# Mutating a minibinder against a PAS/PAC sensor hybrid histidine kinase

Target, from a Burkholderiaceae PAS/PAC sensor hybrid histidine kinase: MNLLFVDDNHACVETLVDIASGLGHTAAVAHDGAACLALTSSEHFDRIFLDISLPDADGREICSAIRAAGPSSDARIIAMTGHTDFVEGSGDTDFDGFLLKPISLQALELFLLSR

Starting binder, 92 residues: SREMLLRLMQYIIIFAKKFRKYLSKETLNEVERIKEKVEGENDPKIMLEYQIEALETIINNIDEKKLEPDMKWLLEQIKFFLKEVEEELAQQ

Modelled complex:
């Protein structure tokens, strides 16, 4: 799969890229909402892992913008969060799933082992 | 499954290498030797015990006070994996 990881934490993103590459995926990175929108408007991604708390934007707004137009509008977009209350109360968002930090082994298998 | 336990060991190695500027070369080599033990083992309980040993080796050799803020996430991730492996072993 062609993956995008969006998080301002460089250690987090680089680690997820290494895991995804070891599983045979291609991965790109963005550290803020502006970089995410630039990439998703010019490239197709199969799956996008998007931190909700970006330094320049709310990830929920970024998700809606990706859905509205561009080659990645049909991507599966997985929210990354440290907030359990977001997972429980998230029915109004355009996200296809949620990845709670710290990441469980089951979540790695579910979202990174390709179908 | 054995395949899942082998993937877990690959994740542990990836995380250990991210700490390479905080860990001695001897500690990283010890984790690599533990990886070899996991790869040569077929008993899931023994594989899980080796993985606990690897995770504890990483945790016990990191000075948390010296971690840069970005690296705190990785340490919390390692600690979380340790709890998951301990819970899985206890269910045996």
């Amino acid at each position: 799969m062609n993956l995008l990881f969006v998080d301002d934490n460089h250690a987090c993103v680089e680690t997820l890229v290494d895991i995804a590459s070891g599983l045979g995926h291609t991965a790109a990175v963005a550290h803020d909402g502006a970089a995410c929108l630039a990439l998703t408007s010019s490239e197709h991604f199969d799956r996008i892992f998007l931190d909700i708390s970006l330094p320049d934007a709310d990830g929920r707004e970024i998700c809606s913008a990706i859905r509205a137009a561009g080659p990645s509008s049909d991507a599966r977009i997985i929210a990354m969060t440290g907030h359990t209350d977001f997972v429980e109360g998230s029915g109004d968002t355009d996200f296809d799933g949620f990845l709670l930090k710290p990441i469980s082994l089951q979540a790695l298998e579910l979202f990174l082992l390709s179908r | 499954s054995r395949e899942m336990l082998l993937r877990l060991m690959q994740y542990i190695i990836i995380f250990a290498k991210k700490f390479r500027k905080y860990l001695s070369k001897e500690t990283l080599n010890e984790v690599e030797r533990i990886k070899e033990k996991v790869e040569g083992e077929n008993d899931p309980k023994i594989m899980l015990e080796y993985q606990i040993e690897a995770l504890e080796t990483i945790i016990n050799n990191i000075d948390e006070k010296k971690l840069e803020p970005d690296m705190k996430w990785l340490l919390e991730q390692i600690k979380f994996f340790l709890k998951e492996v301990e819970e899985e072993l206890a269910q045996q």

The site combines a helical stretch of the target, including Ala11, Thr15, Asp18 and Ile19, with its Lys101–Ser104 loop and the following helix, which carries Leu105 and Glu109. The binder meets this surface with helices 1 and 4. Below, residues belong to the binder unless labelled as the target's.

Every structure here is predicted, and every outcome is computed from those structures rather than measured. Each trial mutates the working design, the best so far, and is compared with it.

## 1. F15H

The binder bearing F15H is predicted to engage the target far less tightly than the starting design does. Phe15, on helix 1, rests against target Thr15 and Ile19. With histidine, no reliable binding arrangement emerges, perhaps because a polar ring suits this largely nonpolar patch poorly. Phe15 stays.

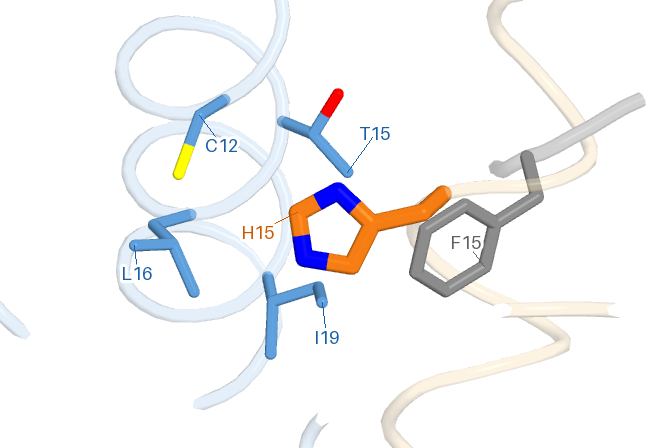
F15H overlaid on the earlier pose, with the old side chain gray, the new one orange, and target Cys12, Thr15, Leu16 and Ile19 blue. Only one of the repeated predictions is pictured each time, with dashes for its possible hydrogen bonds; only those that persist from model to model count as bonds in the text.

## 2. F80V/E84N

Consider F80V/E84N, which worsens predicted binding. On helix 4, Phe80 covers target Pro102, Ile103 and Ser104, while Glu84 hydrogen-bonds to the backbone of target Leu105. The shorter replacements seem unable to reach: Val80 makes no consistent contact, Asn84 only grazes target Gln106, and the binder shifts. Neither mutation is kept.

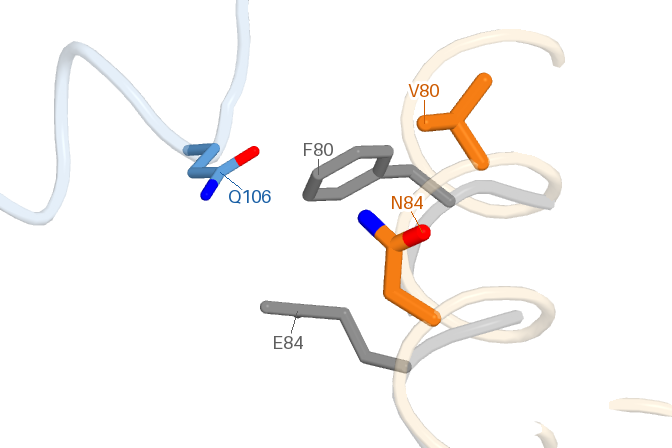
F80V/E84N near target Gln106, with the old binder overlaid on the new pose.

## 3. F80Y/E84R

Variant F80Y/E84R shows a large loss in computed affinity. Its placement is too uncertain to say what replaces the contacts of Phe80 and Glu84. Glutamate suits the exposed backbone amides at a helix's beginning, where target Leu105 sits, and arginine probably does not, but the tyrosine could also contribute. Both are dropped.

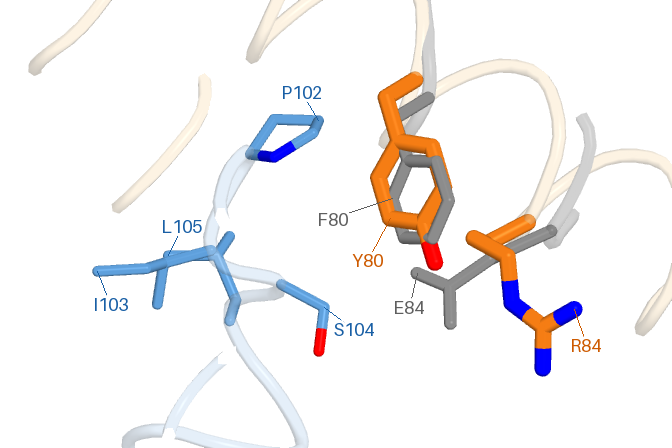
F80Y/E84R beside target Pro102, Ile103, Ser104 and Leu105.

## 4. D70L/L74E

With D70L/L74E, modelled binding deteriorates sharply. On helix 4, Asp70 touches target Asn9 and hydrogen-bonds to the backbone of target His10, while Leu74 meets target Ala11. The variant has no dependable docking position. Losing the hydrogen bond, putting charge into a nonpolar contact, or both could be responsible. The working design stands.

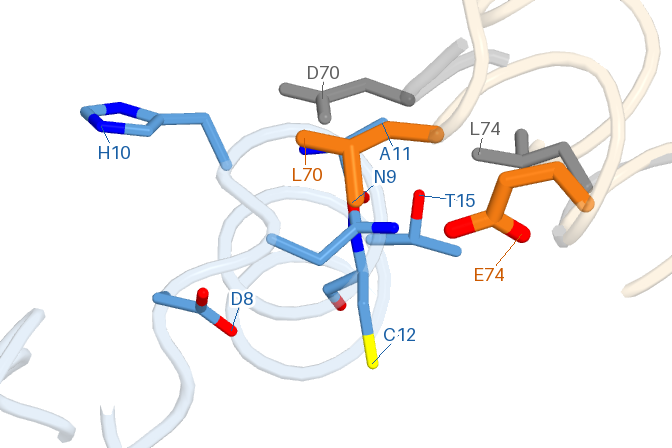
D70L/L74E overlaid on the earlier pose, near target Asn9, His10 and Ala11.

## 5. E84M

According to the prediction, E84M makes the binder far worse at holding the target, and its placement becomes uncertain. Methionine has similar reach but cannot reproduce glutamate's hydrogen bond to the backbone of target Leu105. This single mutation suggests that the polar end of Glu84 matters. Glu84 stays.

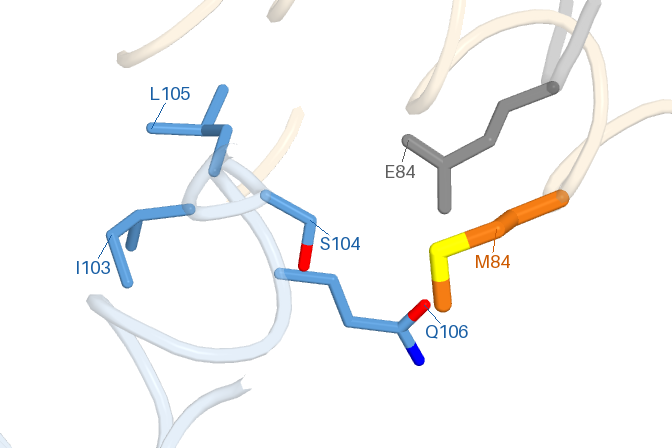
E84M beside target Ile103, Ser104, Leu105 and Gln106.

## 6. K18H

The binder bearing K18H is predicted to engage the target far more tightly than the working design does. Lys18, on helix 1, touches target Thr15 and forms a salt bridge with target Asp18. Histidine keeps the first contact, trades the bridge for a hydrogen bond and also meets target Glu14, although Phe81 loses target Leu105. A compact polar ring may fit this helix face better than a flexible chain. K18H is carried forward.

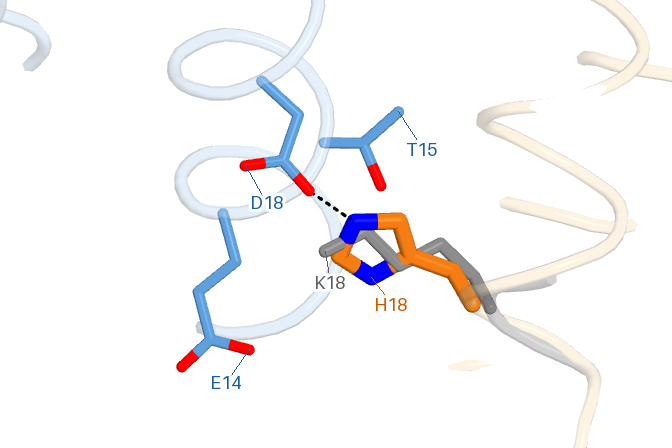
K18H with target Glu14, Thr15 and Asp18.

## 7. L8Y

Consider L8Y, which improves predicted binding. Leu8, on helix 1, lies against target Leu105, whereas tyrosine hydrogen-bonds to target Gln106. Nearby, Phe15 picks up target Leu105, Lys17 forms a salt bridge with target Asp18, and Arg7 exchanges target Leu113 for target Leu23. The benefit may therefore be spread along the helix. L8Y joins the working design.

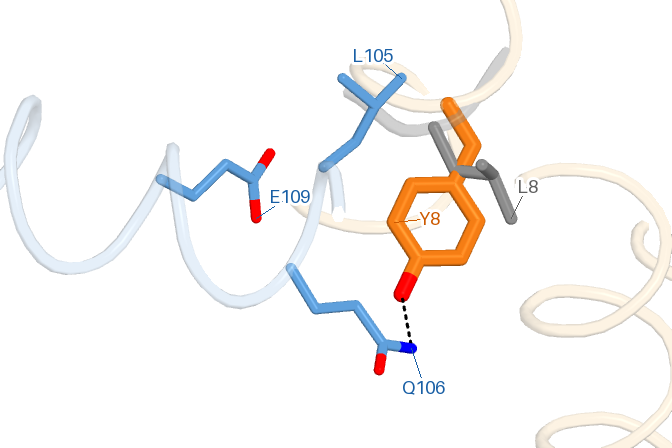
L8Y with target Leu105, Gln106 and Glu109.

## 8. Y11F

Variant Y11F shows a loss in computed affinity. Tyr11, on helix 1, sits against target Ile19, Leu105 and Glu109, hydrogen-bonding to the last. Phenylalanine adds contacts with target Leu23 and Leu108 but lacks that bond, and Tyr8 loses its bond to target Gln106. The extra packing apparently fails to compensate, and Tyr11 stays.

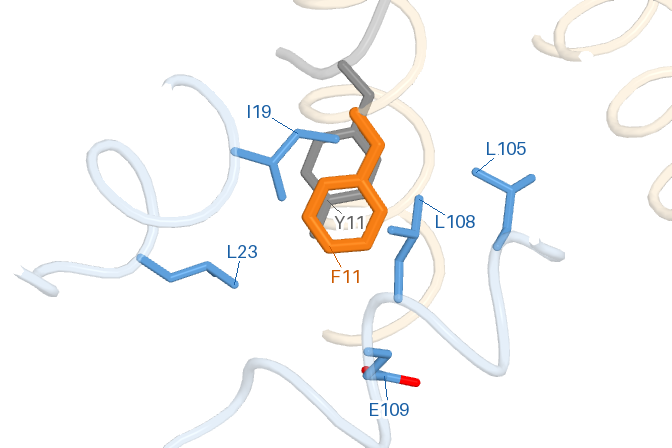
Y11F among target Ile19, Leu23, Leu105, Leu108 and Glu109.

## 9. M71Y/W73E

With M71Y/W73E, modelled binding improves. On helix 4, Tyr71 settles against target Ala11, which methionine only brushes. Trp73 touches target Asn9 and Cys12; glutamate keeps the cysteine contact, hydrogen-bonds to the asparagine and forms a salt bridge with target Lys101, though it approaches the like-charged target Asp7. This trial cannot divide the credit, and both mutations are carried forward.

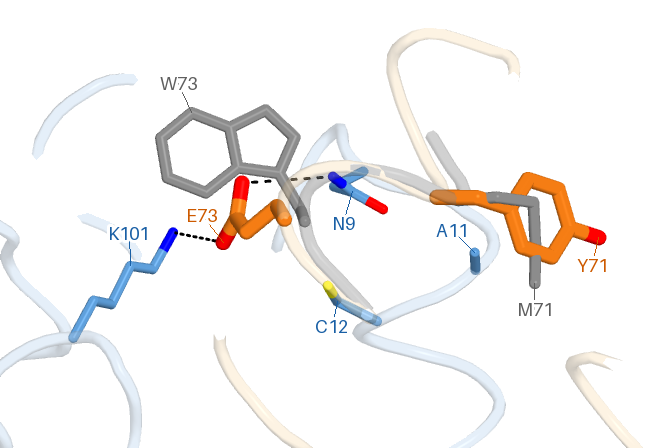
M71Y/W73E with target Asn9, Ala11, Cys12 and Lys101.

## 10. Y11W

According to the prediction, Y11W leaves the binder about as good at holding the target. Tryptophan still touches target Ile19, Leu105 and Glu109, without tyrosine's hydrogen bond. That bond alone therefore cannot explain trial 8; perhaps the larger ring compensates where phenylalanine cannot. Tyr11 is retained.

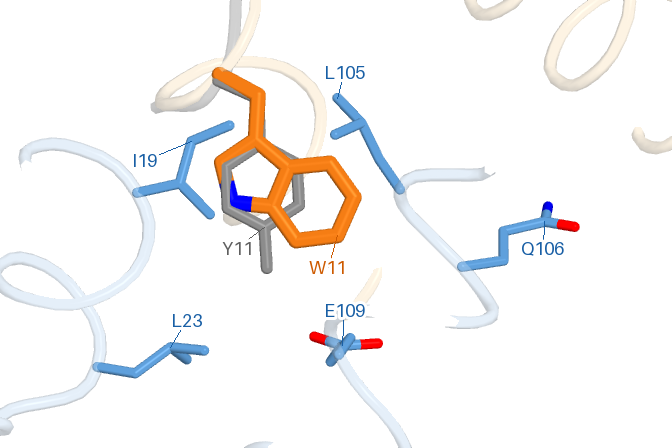
Y11W among target Ile19, Leu23, Leu105, Gln106 and Glu109.

## 11. E73Q/Q77V

The binder bearing E73Q/Q77V is expected to engage the target about as tightly as the working design does. Gln73 keeps the hydrogen bond to target Asn9, shedding both the salt bridge and the nearby repulsion. Val77, one turn along, gives up glutamine's bond to the backbone of target Ile103 and only skims the surface. The lost bonds appear dispensable, but neither mutation is adopted.

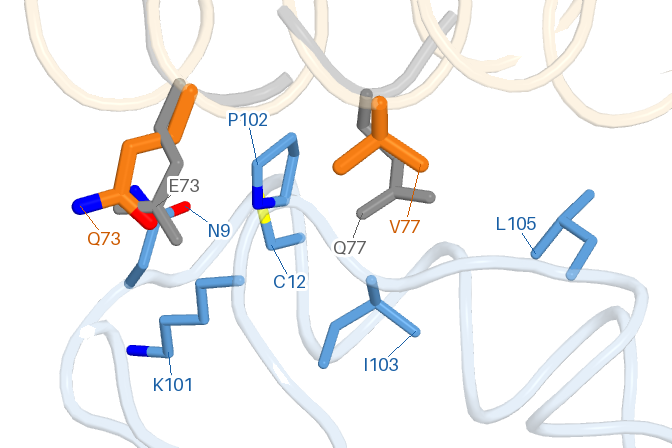
E73Q/Q77V near target Asn9, Cys12, Lys101, Pro102 and Ile103.

## 12. Y71F

Consider Y71F, which worsens predicted binding. Both rings touch target Ala11, so local contacts do not explain the difference. Farther away, Tyr8 loses its bond to target Gln106 and Phe15 loses target Leu105, as in trial 8, suggesting a subtle change in seating. Tyr71 stays.

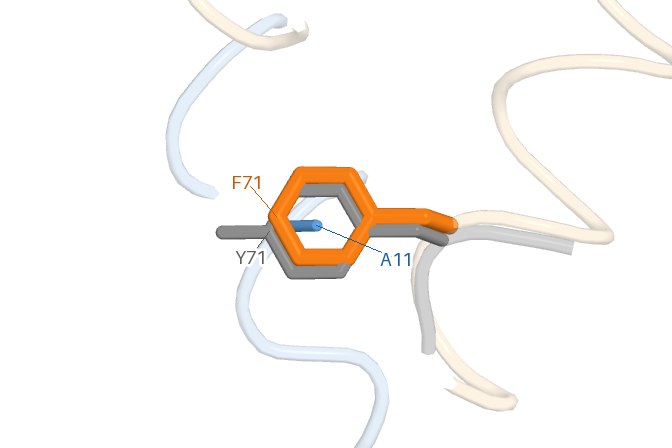
Y71F beside target Ala11.

## 13. E73Q/E76W

Variant E73Q/E76W shows essentially no change in computed affinity. Gln73 still meets target Asn9 and Cys12, without the salt bridge. On helix 4, Glu76 hardly reaches target Pro102, while tryptophan lies against both it and target Lys101. The added contact brings no net benefit in this pair, which is set aside.

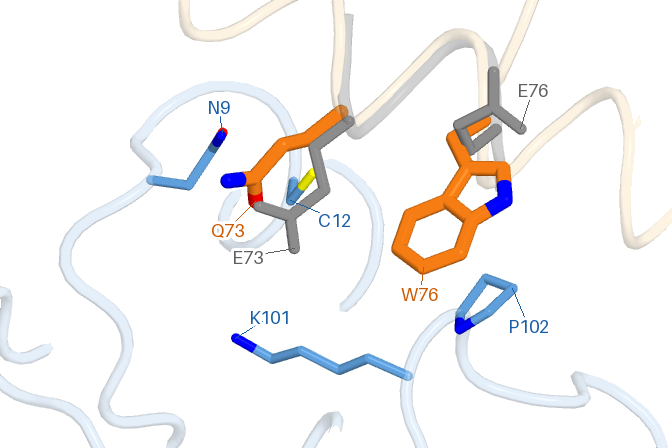
E73Q/E76W with target Asn9, Cys12, Lys101 and Pro102.

## 14. Q10T/Q77F

With Q10T/Q77F, modelled binding remains about the same. Gln10, on helix 1, grazes target Gly22, and threonine finds no lasting partner. Phe77 exchanges a backbone hydrogen bond for packing against target Leu16, Ile103 and Leu105, while Phe80 loses target Ile103. Gains and losses may cancel. The working design is unchanged.

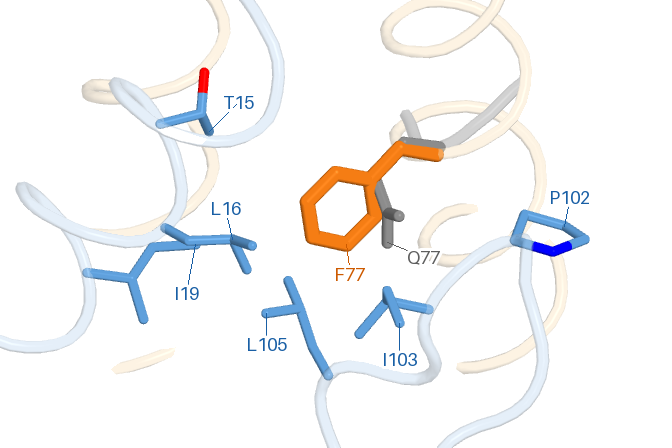
Q77F among target Thr15, Leu16, Ile19, Pro102, Ile103 and Leu105.

## 15. E73Q

According to the prediction, E73Q alone makes the binder no clearly better or worse at holding the target. Glutamine preserves the contacts with target Asn9 and Cys12. Losing the attraction to target Lys101 may be offset by relieving repulsion from target Asp7, or both may be weak. Glu73 stays.

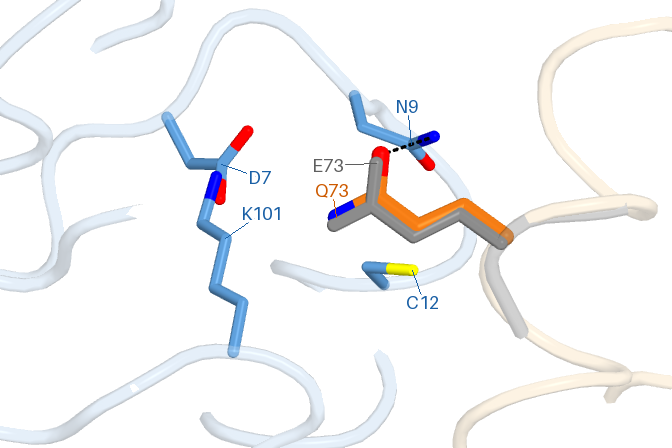
E73Q with target Asp7, Asn9, Cys12 and Lys101.

## 16. E73A

The binder bearing E73A is predicted to engage the target about as tightly as the working design does. Alanine forfeits both the hydrogen bond and the salt bridge, scarcely reaching target Asn9 and Cys12. The gain in trial 9 thus probably owes more to adding Tyr71 or removing Trp73 than to glutamate's bonds. E73A is not kept.

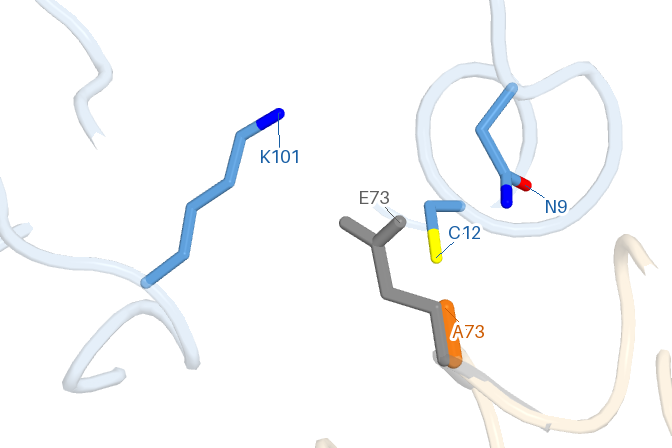
E73A with target Asn9, Cys12 and Lys101.

## The final design and what the target wants

The best design carries L8Y/K18H/M71Y/W73E and is predicted to bind far better than the start.

Final sequence: SREMLLRYMQYIIIFAKHFRKYLSKETLNEVERIKEKVEGENDPKIMLEYQIEALETIINNIDEKKLEPDYKELLEQIKFFLKEVEEELAQQ

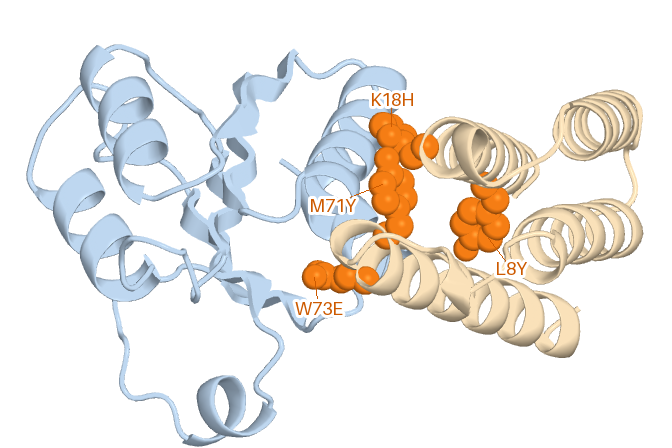
The final complex, with the target pale blue, the binder pale orange and side chains that differ from the start as orange spheres.

On helix 1, the predictions favor tyrosine at position 8 reaching target Gln106, tyrosine or tryptophan at 11 over target Ile19 and Leu105, nonpolar phenylalanine at 15, and histidine at 18 beside target Asp18. On helix 4, they favor tyrosine at 71 against target Ala11 and glutamate at 84 bonding to the backbone of target Leu105. Polar Asp70 and nonpolar Leu74 and Phe80 also look worth preserving, though the evidence comes only from paired mutations.

Position 73 accepts glutamate, glutamine or alanine, and positions 10, 76 and 77 appear tolerant in the pairs tried. The predictions disfavor histidine at 15, phenylalanine at 11 or 71, and every tested variant that gives up Glu84.